# Fitting a nanobody to a Staphylothermus phosphohydrolase

This site posed a problem of mixed chemistry: strands bearing hydrophobic side chains and a lysine, beside a helix bearing glutamates. A binder had to cover the greasy parts without stranding the charges. The target was a response regulator receiver modulated metal-dependent phosphohydrolase from Staphylothermus, possibly just one domain of it.

Target: MSNNIVMITINDKGYVTPLDKASKIAIYDASKHVVIEELKNPYKEGFWILEEVFDKYDPAIIITGEISEELAYDVEENGVKVYVAKPHKIHDLIRDLFL

Starting nanobody: QVQLAETGGGLVQPGGARTLSCAASESVSSLLFIGWYRQAPGKPRELVAEIQRDGYLNYGDSLKGRFTISRDNAANTVNLQMNNLAPEDTALYYCNAFRVRRSLLPEYWGQGTQVTVSS

All structures and binding changes here were computed, and none was checked by measurement. Numbering runs sequentially along each chain, not by an antibody scheme. Every substitution was in the binder and was compared with the template, the best design up to that point.

## Trial 1: F33W

F33 in CDR1 rested on target I61, K81, V82 and Y83. With F33W adopted, predicted binding was far looser. No reliable pose emerged, suggesting that the indole was too bulky here.

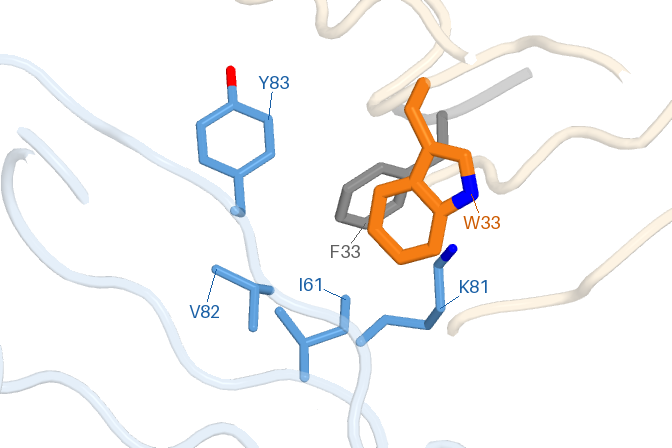
F33W beside target I61, K81, V82 and Y83, with the old side chain gray, the new one orange and target residues blue. These views use one predicted model apiece and draw its polar contacts as dashes; the text counts only contacts that most of the models share.

## Trial 2: F98L

The binder's F98, in CDR3, lay against target K81. My read on F98L: probably a large gain in predicted affinity. Leucine kept K81 and added target I61, while framework L47 met target E76. The smaller, branched side chain probably fitted better beside the lysine's aliphatic stem. This became the template.

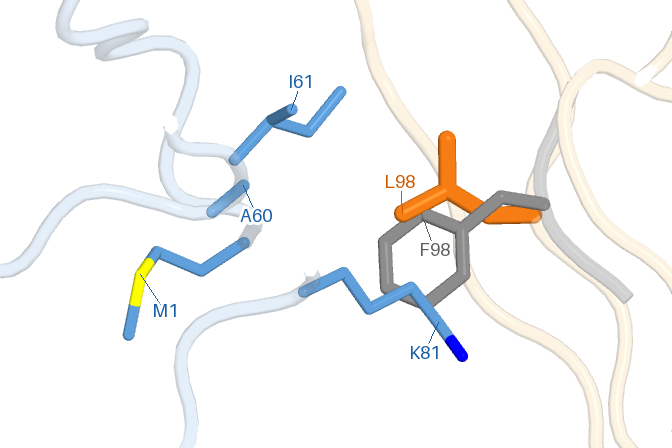
F98L near target I61 and K81.

## Trial 3: L105D

L105 in CDR3 contacted target N4, A30 and F98. L105D compromised predicted affinity. Aspartate found no lasting partner, and despite new hydrogen bonds elsewhere, a carboxylate apparently could not replace the nonpolar contact.

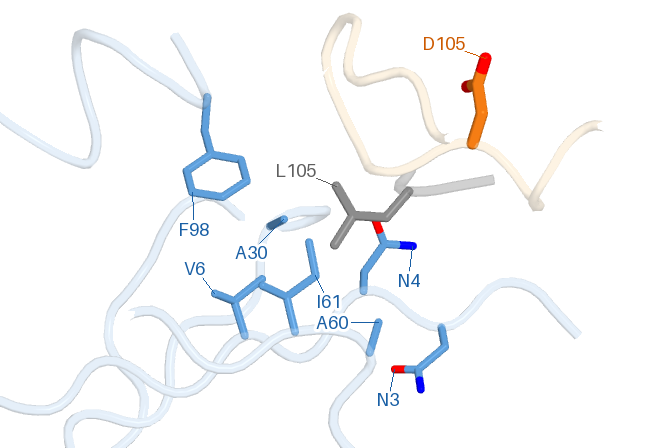
L105D near target N4, A30 and F98.

## Trial 4: L32R, D54F and Y56H

L32 in CDR1 leaned on target Y83. In CDR2, D54 grazed target Y83 and V84, and Y56 covered V84. With all three substitutions adopted, modelled binding was much weaker. There was no trustworthy pose. Charge beside a hydrophobic patch may have hurt, but the effects could not be separated.

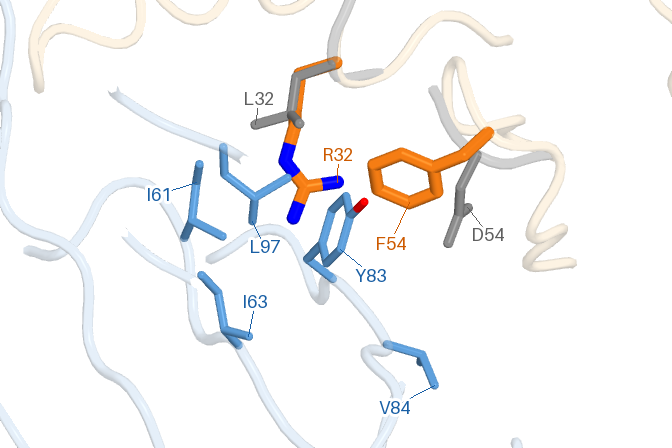
L32R and D54F laid onto the earlier design's pose, near target Y83, V84 and L97.

## Trial 5: L32N

This trial changed only L32, the neighbor of target Y83. My read on L32N: probably a large loss in computed affinity. Asparagine left Y83 and merely brushed target L97. A polar amide presumably made poor cover for the aromatic ring.

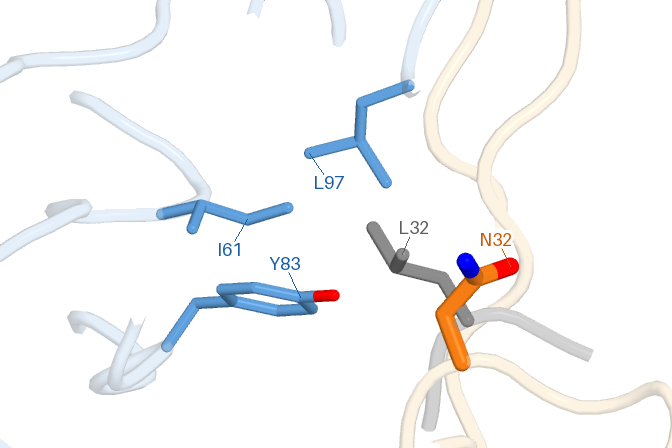
L32N near target Y83 and L97.

## Trial 6: F33Y

F33 sat among target I61, K81, V82 and Y83. F33Y severely compromised predicted affinity. As with tryptophan, no dependable pose appeared, so there may have been no room or polar partner for the hydroxyl.

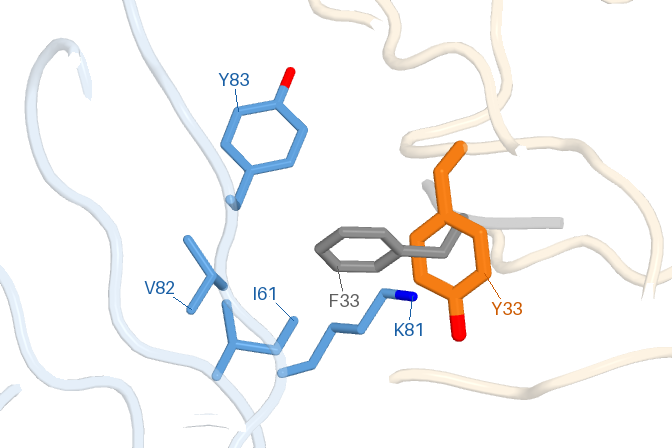
F33Y beside target I61, K81, V82 and Y83.

## Trial 7: R53K, L98F and E107D

R53 in CDR2 hydrogen-bonded to the backbone of target L97. In CDR3, L98 touched target I61 and K81, and E107 formed a salt bridge with K81. With these substitutions, the binder was expected to bind far more loosely. The hydrogen bond, I61 contact and salt bridge all disappeared. Undoing F98L probably contributed, given trial 2.

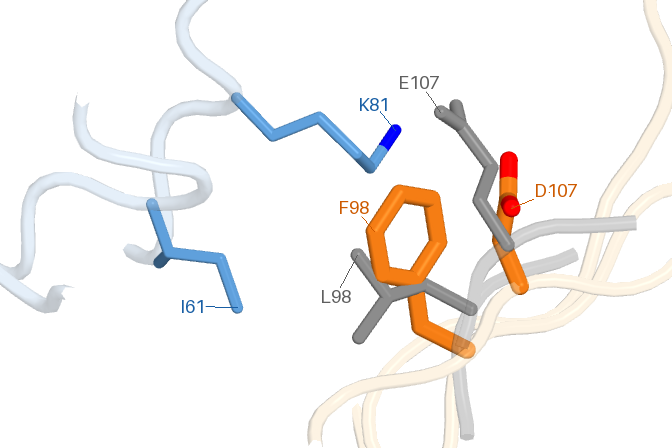
L98F and E107D near target I61 and K81.

## Trial 8: F33I, N58P and S103R

F33 covered target I61 and K81 through Y83, N58 in CDR2 skimmed target A72 and E76, and S103 in CDR3 touched target S31. My read: probably no real difference in predicted affinity, so the template stayed. Isoleucine retained K81 and Y83, R103 hydrogen-bonded to the S31 backbone, and binder Y59 met target A72 and Y73. Gains may have offset losses.

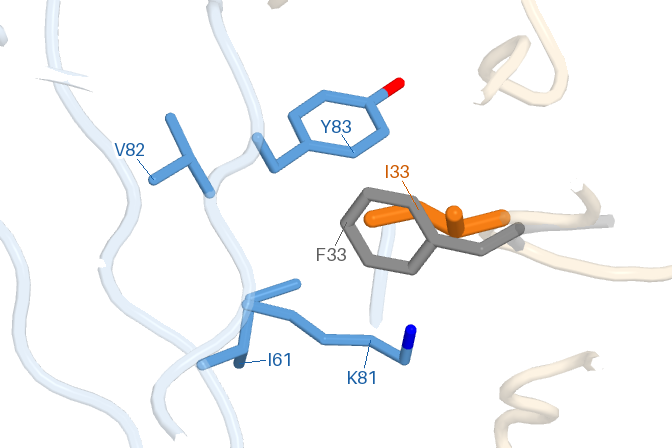
F33I beside target I61, K81, V82 and Y83.

## Trial 9: L32V, Y56N and R102F

L32 and Y56 rested on target Y83 and V84 respectively, while R102 in CDR3 grazed target A30, H33 and F98. The combination sharply reduced predicted affinity. V32 and N56 kept their partners, and F102 had none. The smaller side chains may have buried less surface, but the contacts did not explain so large a drop.

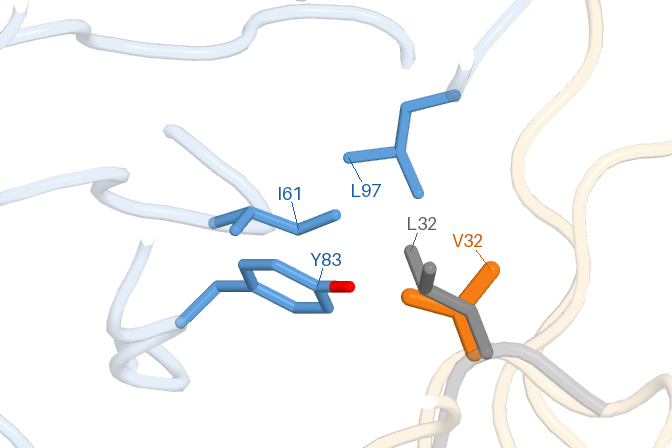
L32V near target I61, Y83 and L97.

## Trial 10: V100G, R102G and S103T

In CDR3, V100 lay on target F98, R102 made only glancing contacts, and S103 touched target S31. With this variant adopted, modelled binding was far looser. T103 held S31 and added a backbone hydrogen bond, but G100 hardly reached F98. Two glycines plausibly cost both packing and loop rigidity.

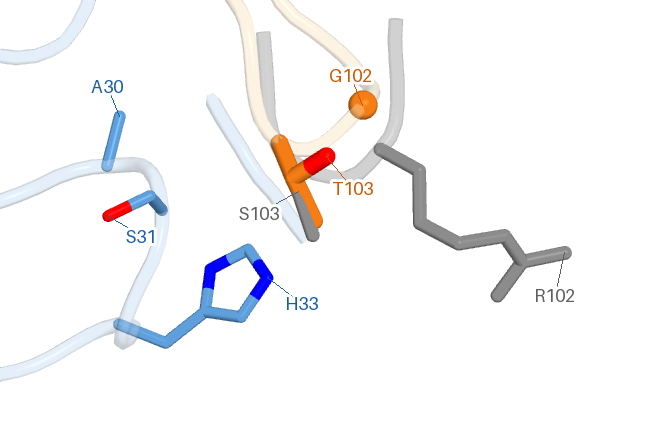
S103T and R102G near target A30, S31 and H33.

## Trial 11: L32G, Y56R and L104Y

L32 contacted target Y83, Y56 contacted target V84, and L104 brushed target S2 and N4. My read: probably a large loss in predicted affinity. R56 gained a salt bridge to target E66 and a hydrogen bond to the I67 backbone, yet G32 and Y104 scarcely met the target. Uncovering Y83 may have outweighed the polar gains.

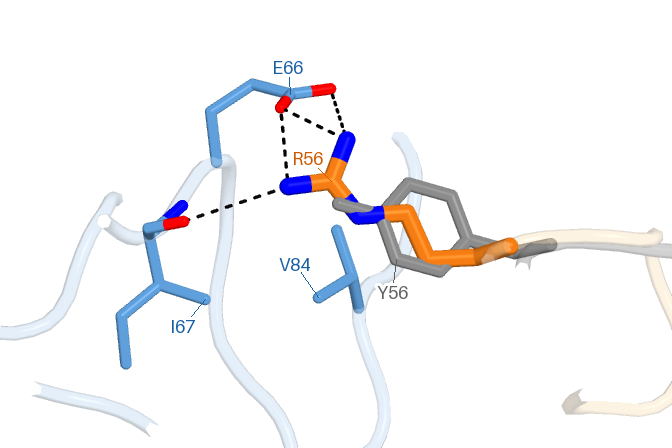
Y56R near target E66, I67 and V84.

## Trial 12: L31M, R53K and P106Q

L31 in CDR1 and P106 in CDR3 had no stable target contacts, and R53 bonded to the backbone of target L97. Together, the substitutions boosted predicted affinity and became the template, alongside F98L.

M31 and Q106 still lacked partners, and K53 only grazed target Y83. However, binder S103 gained a hydrogen bond to the target F98 backbone, L104 reached target S31, and L105 reached target I61. CDR3 may have settled better, though no single substitution could be credited.

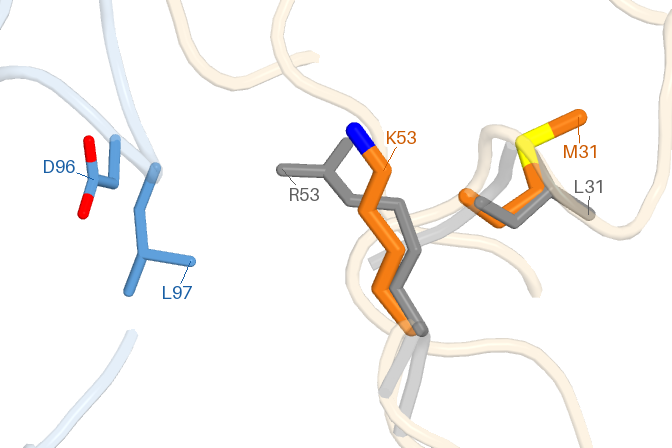
R53K and L31M with target D96 and L97.

## Trial 13: N58K

In the new template, N58 hydrogen-bonded to target E76. With N58K adopted, predicted binding was looser. Lysine formed a salt bridge with E76 and bonded to the target V82 backbone, but binder N96 and L98 both lost target K81. The longer side chain may have shifted the binder.

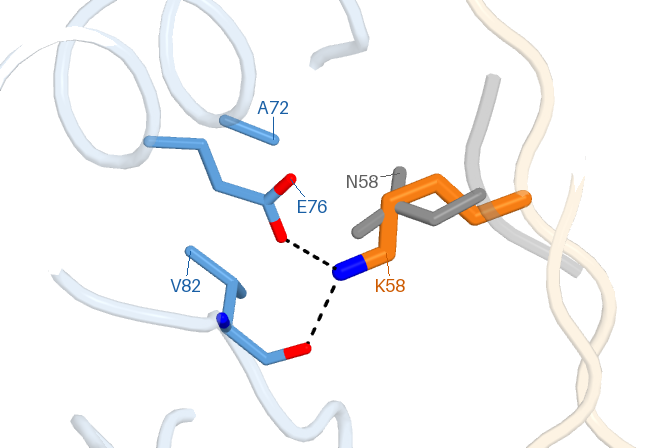
N58K near target A72, E76 and V82.

## Trial 14: S29A, N58K and E107T

S29 in CDR1 had no steady partner, N58 bonded to target E76, and E107 now only brushed target K81. My read: probably a loss in computed affinity. A29 and T107 made no lasting contacts, and K58 again paired with E76 as N96 lost K81, suggesting the same trade as before.

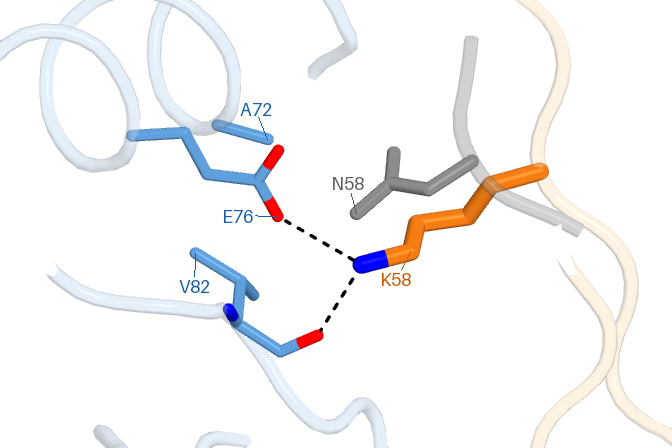
N58K beside target A72, E76 and V82.

## Trial 15: N58S

The template's N58 had its hydrogen bond to target E76. N58S spared predicted affinity, and the template stayed. Serine made no persistent contact, while binder L47 touched E76 again. The hydrogen bond appeared dispensable.

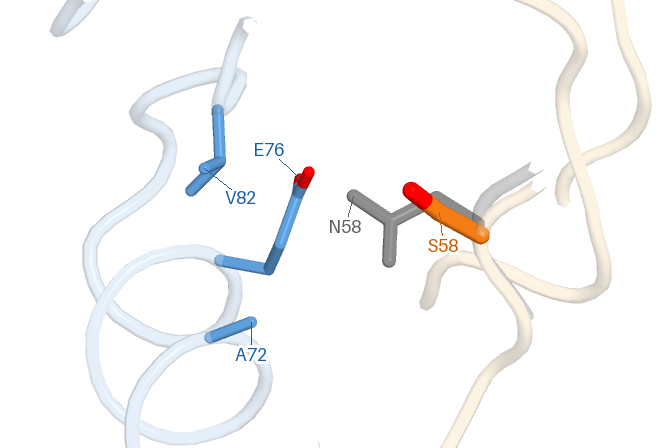
N58S near target A72, E76 and V82.

## Trial 16: E107T

E107 lay at the fringe of target K81. With E107T adopted, the binder was expected to bind more loosely. Threonine only skimmed target M1. Glutamate may have attracted K81 even without a steady salt bridge.

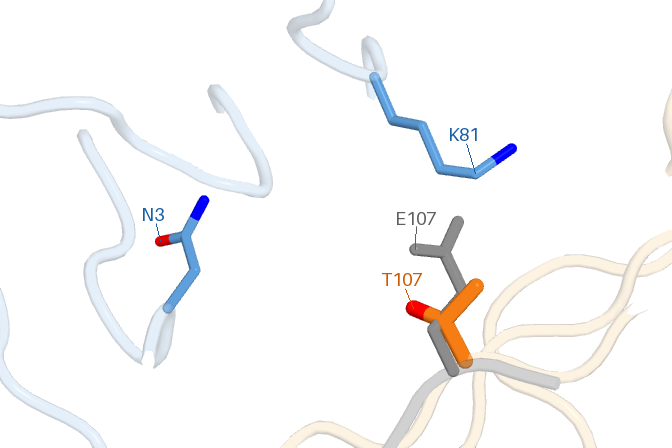
E107T near target N3 and K81.

## Trial 17: N58R

This substitution also replaced the amide bonded to target E76. My read on N58R: probably a loss in predicted affinity. Arginine made the salt bridge, but binder N96 lost target K81 and L98 lost target I61. Since serine was tolerated, a long cation seemed to disturb more valuable contacts.

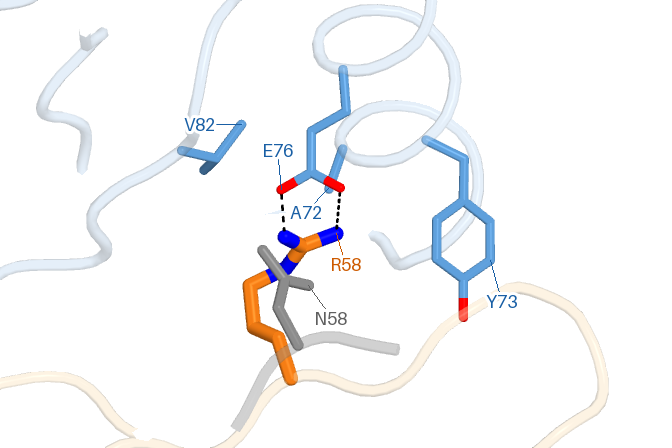
N58R near target Y73, E76 and V82.

## Trial 18: L32I, S103N and L105G

L32 rested on target Y83, and S103 touched target H33 and bonded to the target F98 backbone. L105 contacted target N4, I61 and F98. The substitutions heavily compromised predicted affinity. I32 kept Y83 and added target L97, but N103 and G105 made only faint contacts, so losing CDR3's grip was a plausible cause.

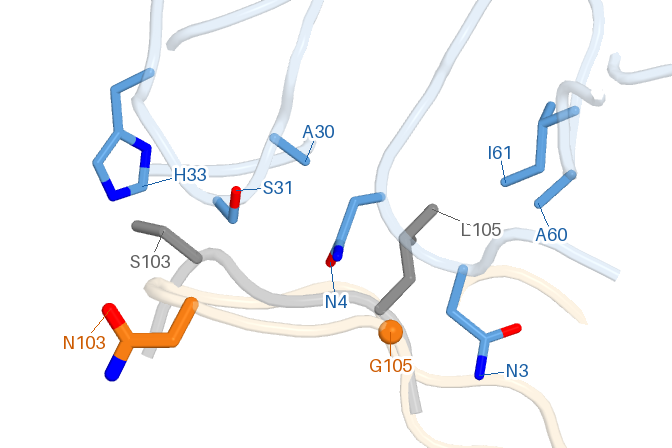
L105G and S103N near target N4, S31, H33 and I61.

## Trial 19: N96F

N96 in CDR3 hydrogen-bonded to target K81. With N96F adopted, modelled binding was far looser. The ring lay against K81, while binder L98 lost both I61 and K81. Phenylalanine could not replace the hydrogen bond and probably crowded the leucine out.

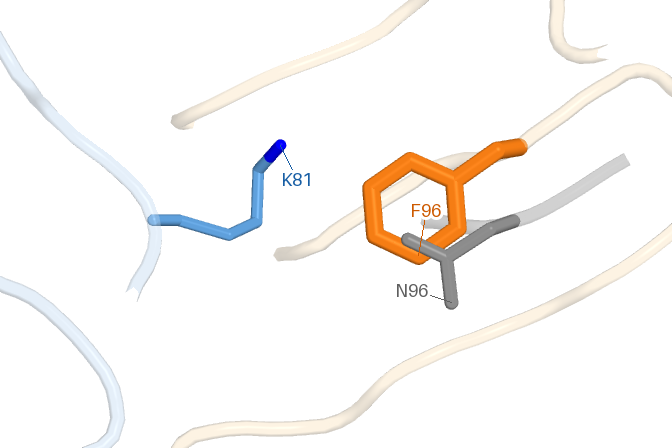
N96F beside target K81.

## What this target wants from a binder

The best design came from trial 12 and carried L31M, R53K, F98L and P106Q. It had a confidently modelled interface and far better predicted binding than the starting nanobody.

Final nanobody: QVQLAETGGGLVQPGGARTLSCAASESVSSMLFIGWYRQAPGKPRELVAEIQKDGYLNYGDSLKGRFTISRDNAANTVNLQMNNLAPEDTALYYCNALRVRRSLLQEYWGQGTQVTVSS

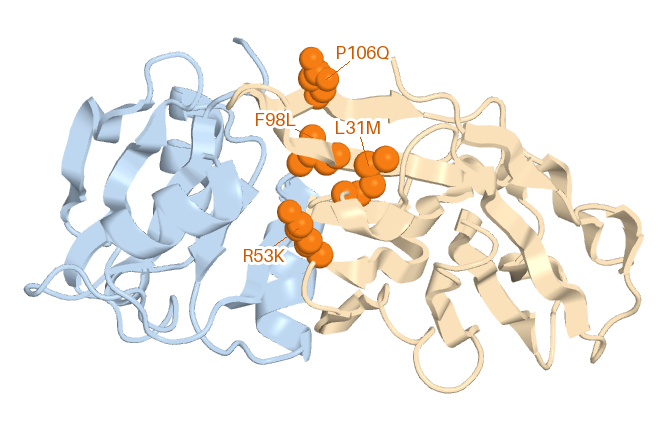
The final complex, with the target pale blue, the binder pale orange and side chains that differ from the start as orange spheres.

The predictions favored well-fitted hydrophobic side chains over target I61, K81 and Y83: leucine at binder positions 32 and 98, and phenylalanine at 33. Every variant that replaced L32 fared much worse, although only L32N was tested alone. Isoleucine at 33 was tolerated in one combination, whereas tryptophan and tyrosine were not.

Target K81 appeared to need polar partners too. In the final model, binder Y37 and N96 hydrogen-bonded to it and E50 supplied a salt bridge, with E107 nearby. Binder Q52 and Y56 engaged target V84, while V100 and L105 covered target F98.

The predictions favored keeping N96, E107 and a nonpolar side chain at 105, with a small, neutral residue at 58. They argued against extra bulk at 33, 96 or 98, and against reaching for target E76 with lysine or arginine at 58, where the new salt bridge came with lost contacts around K81.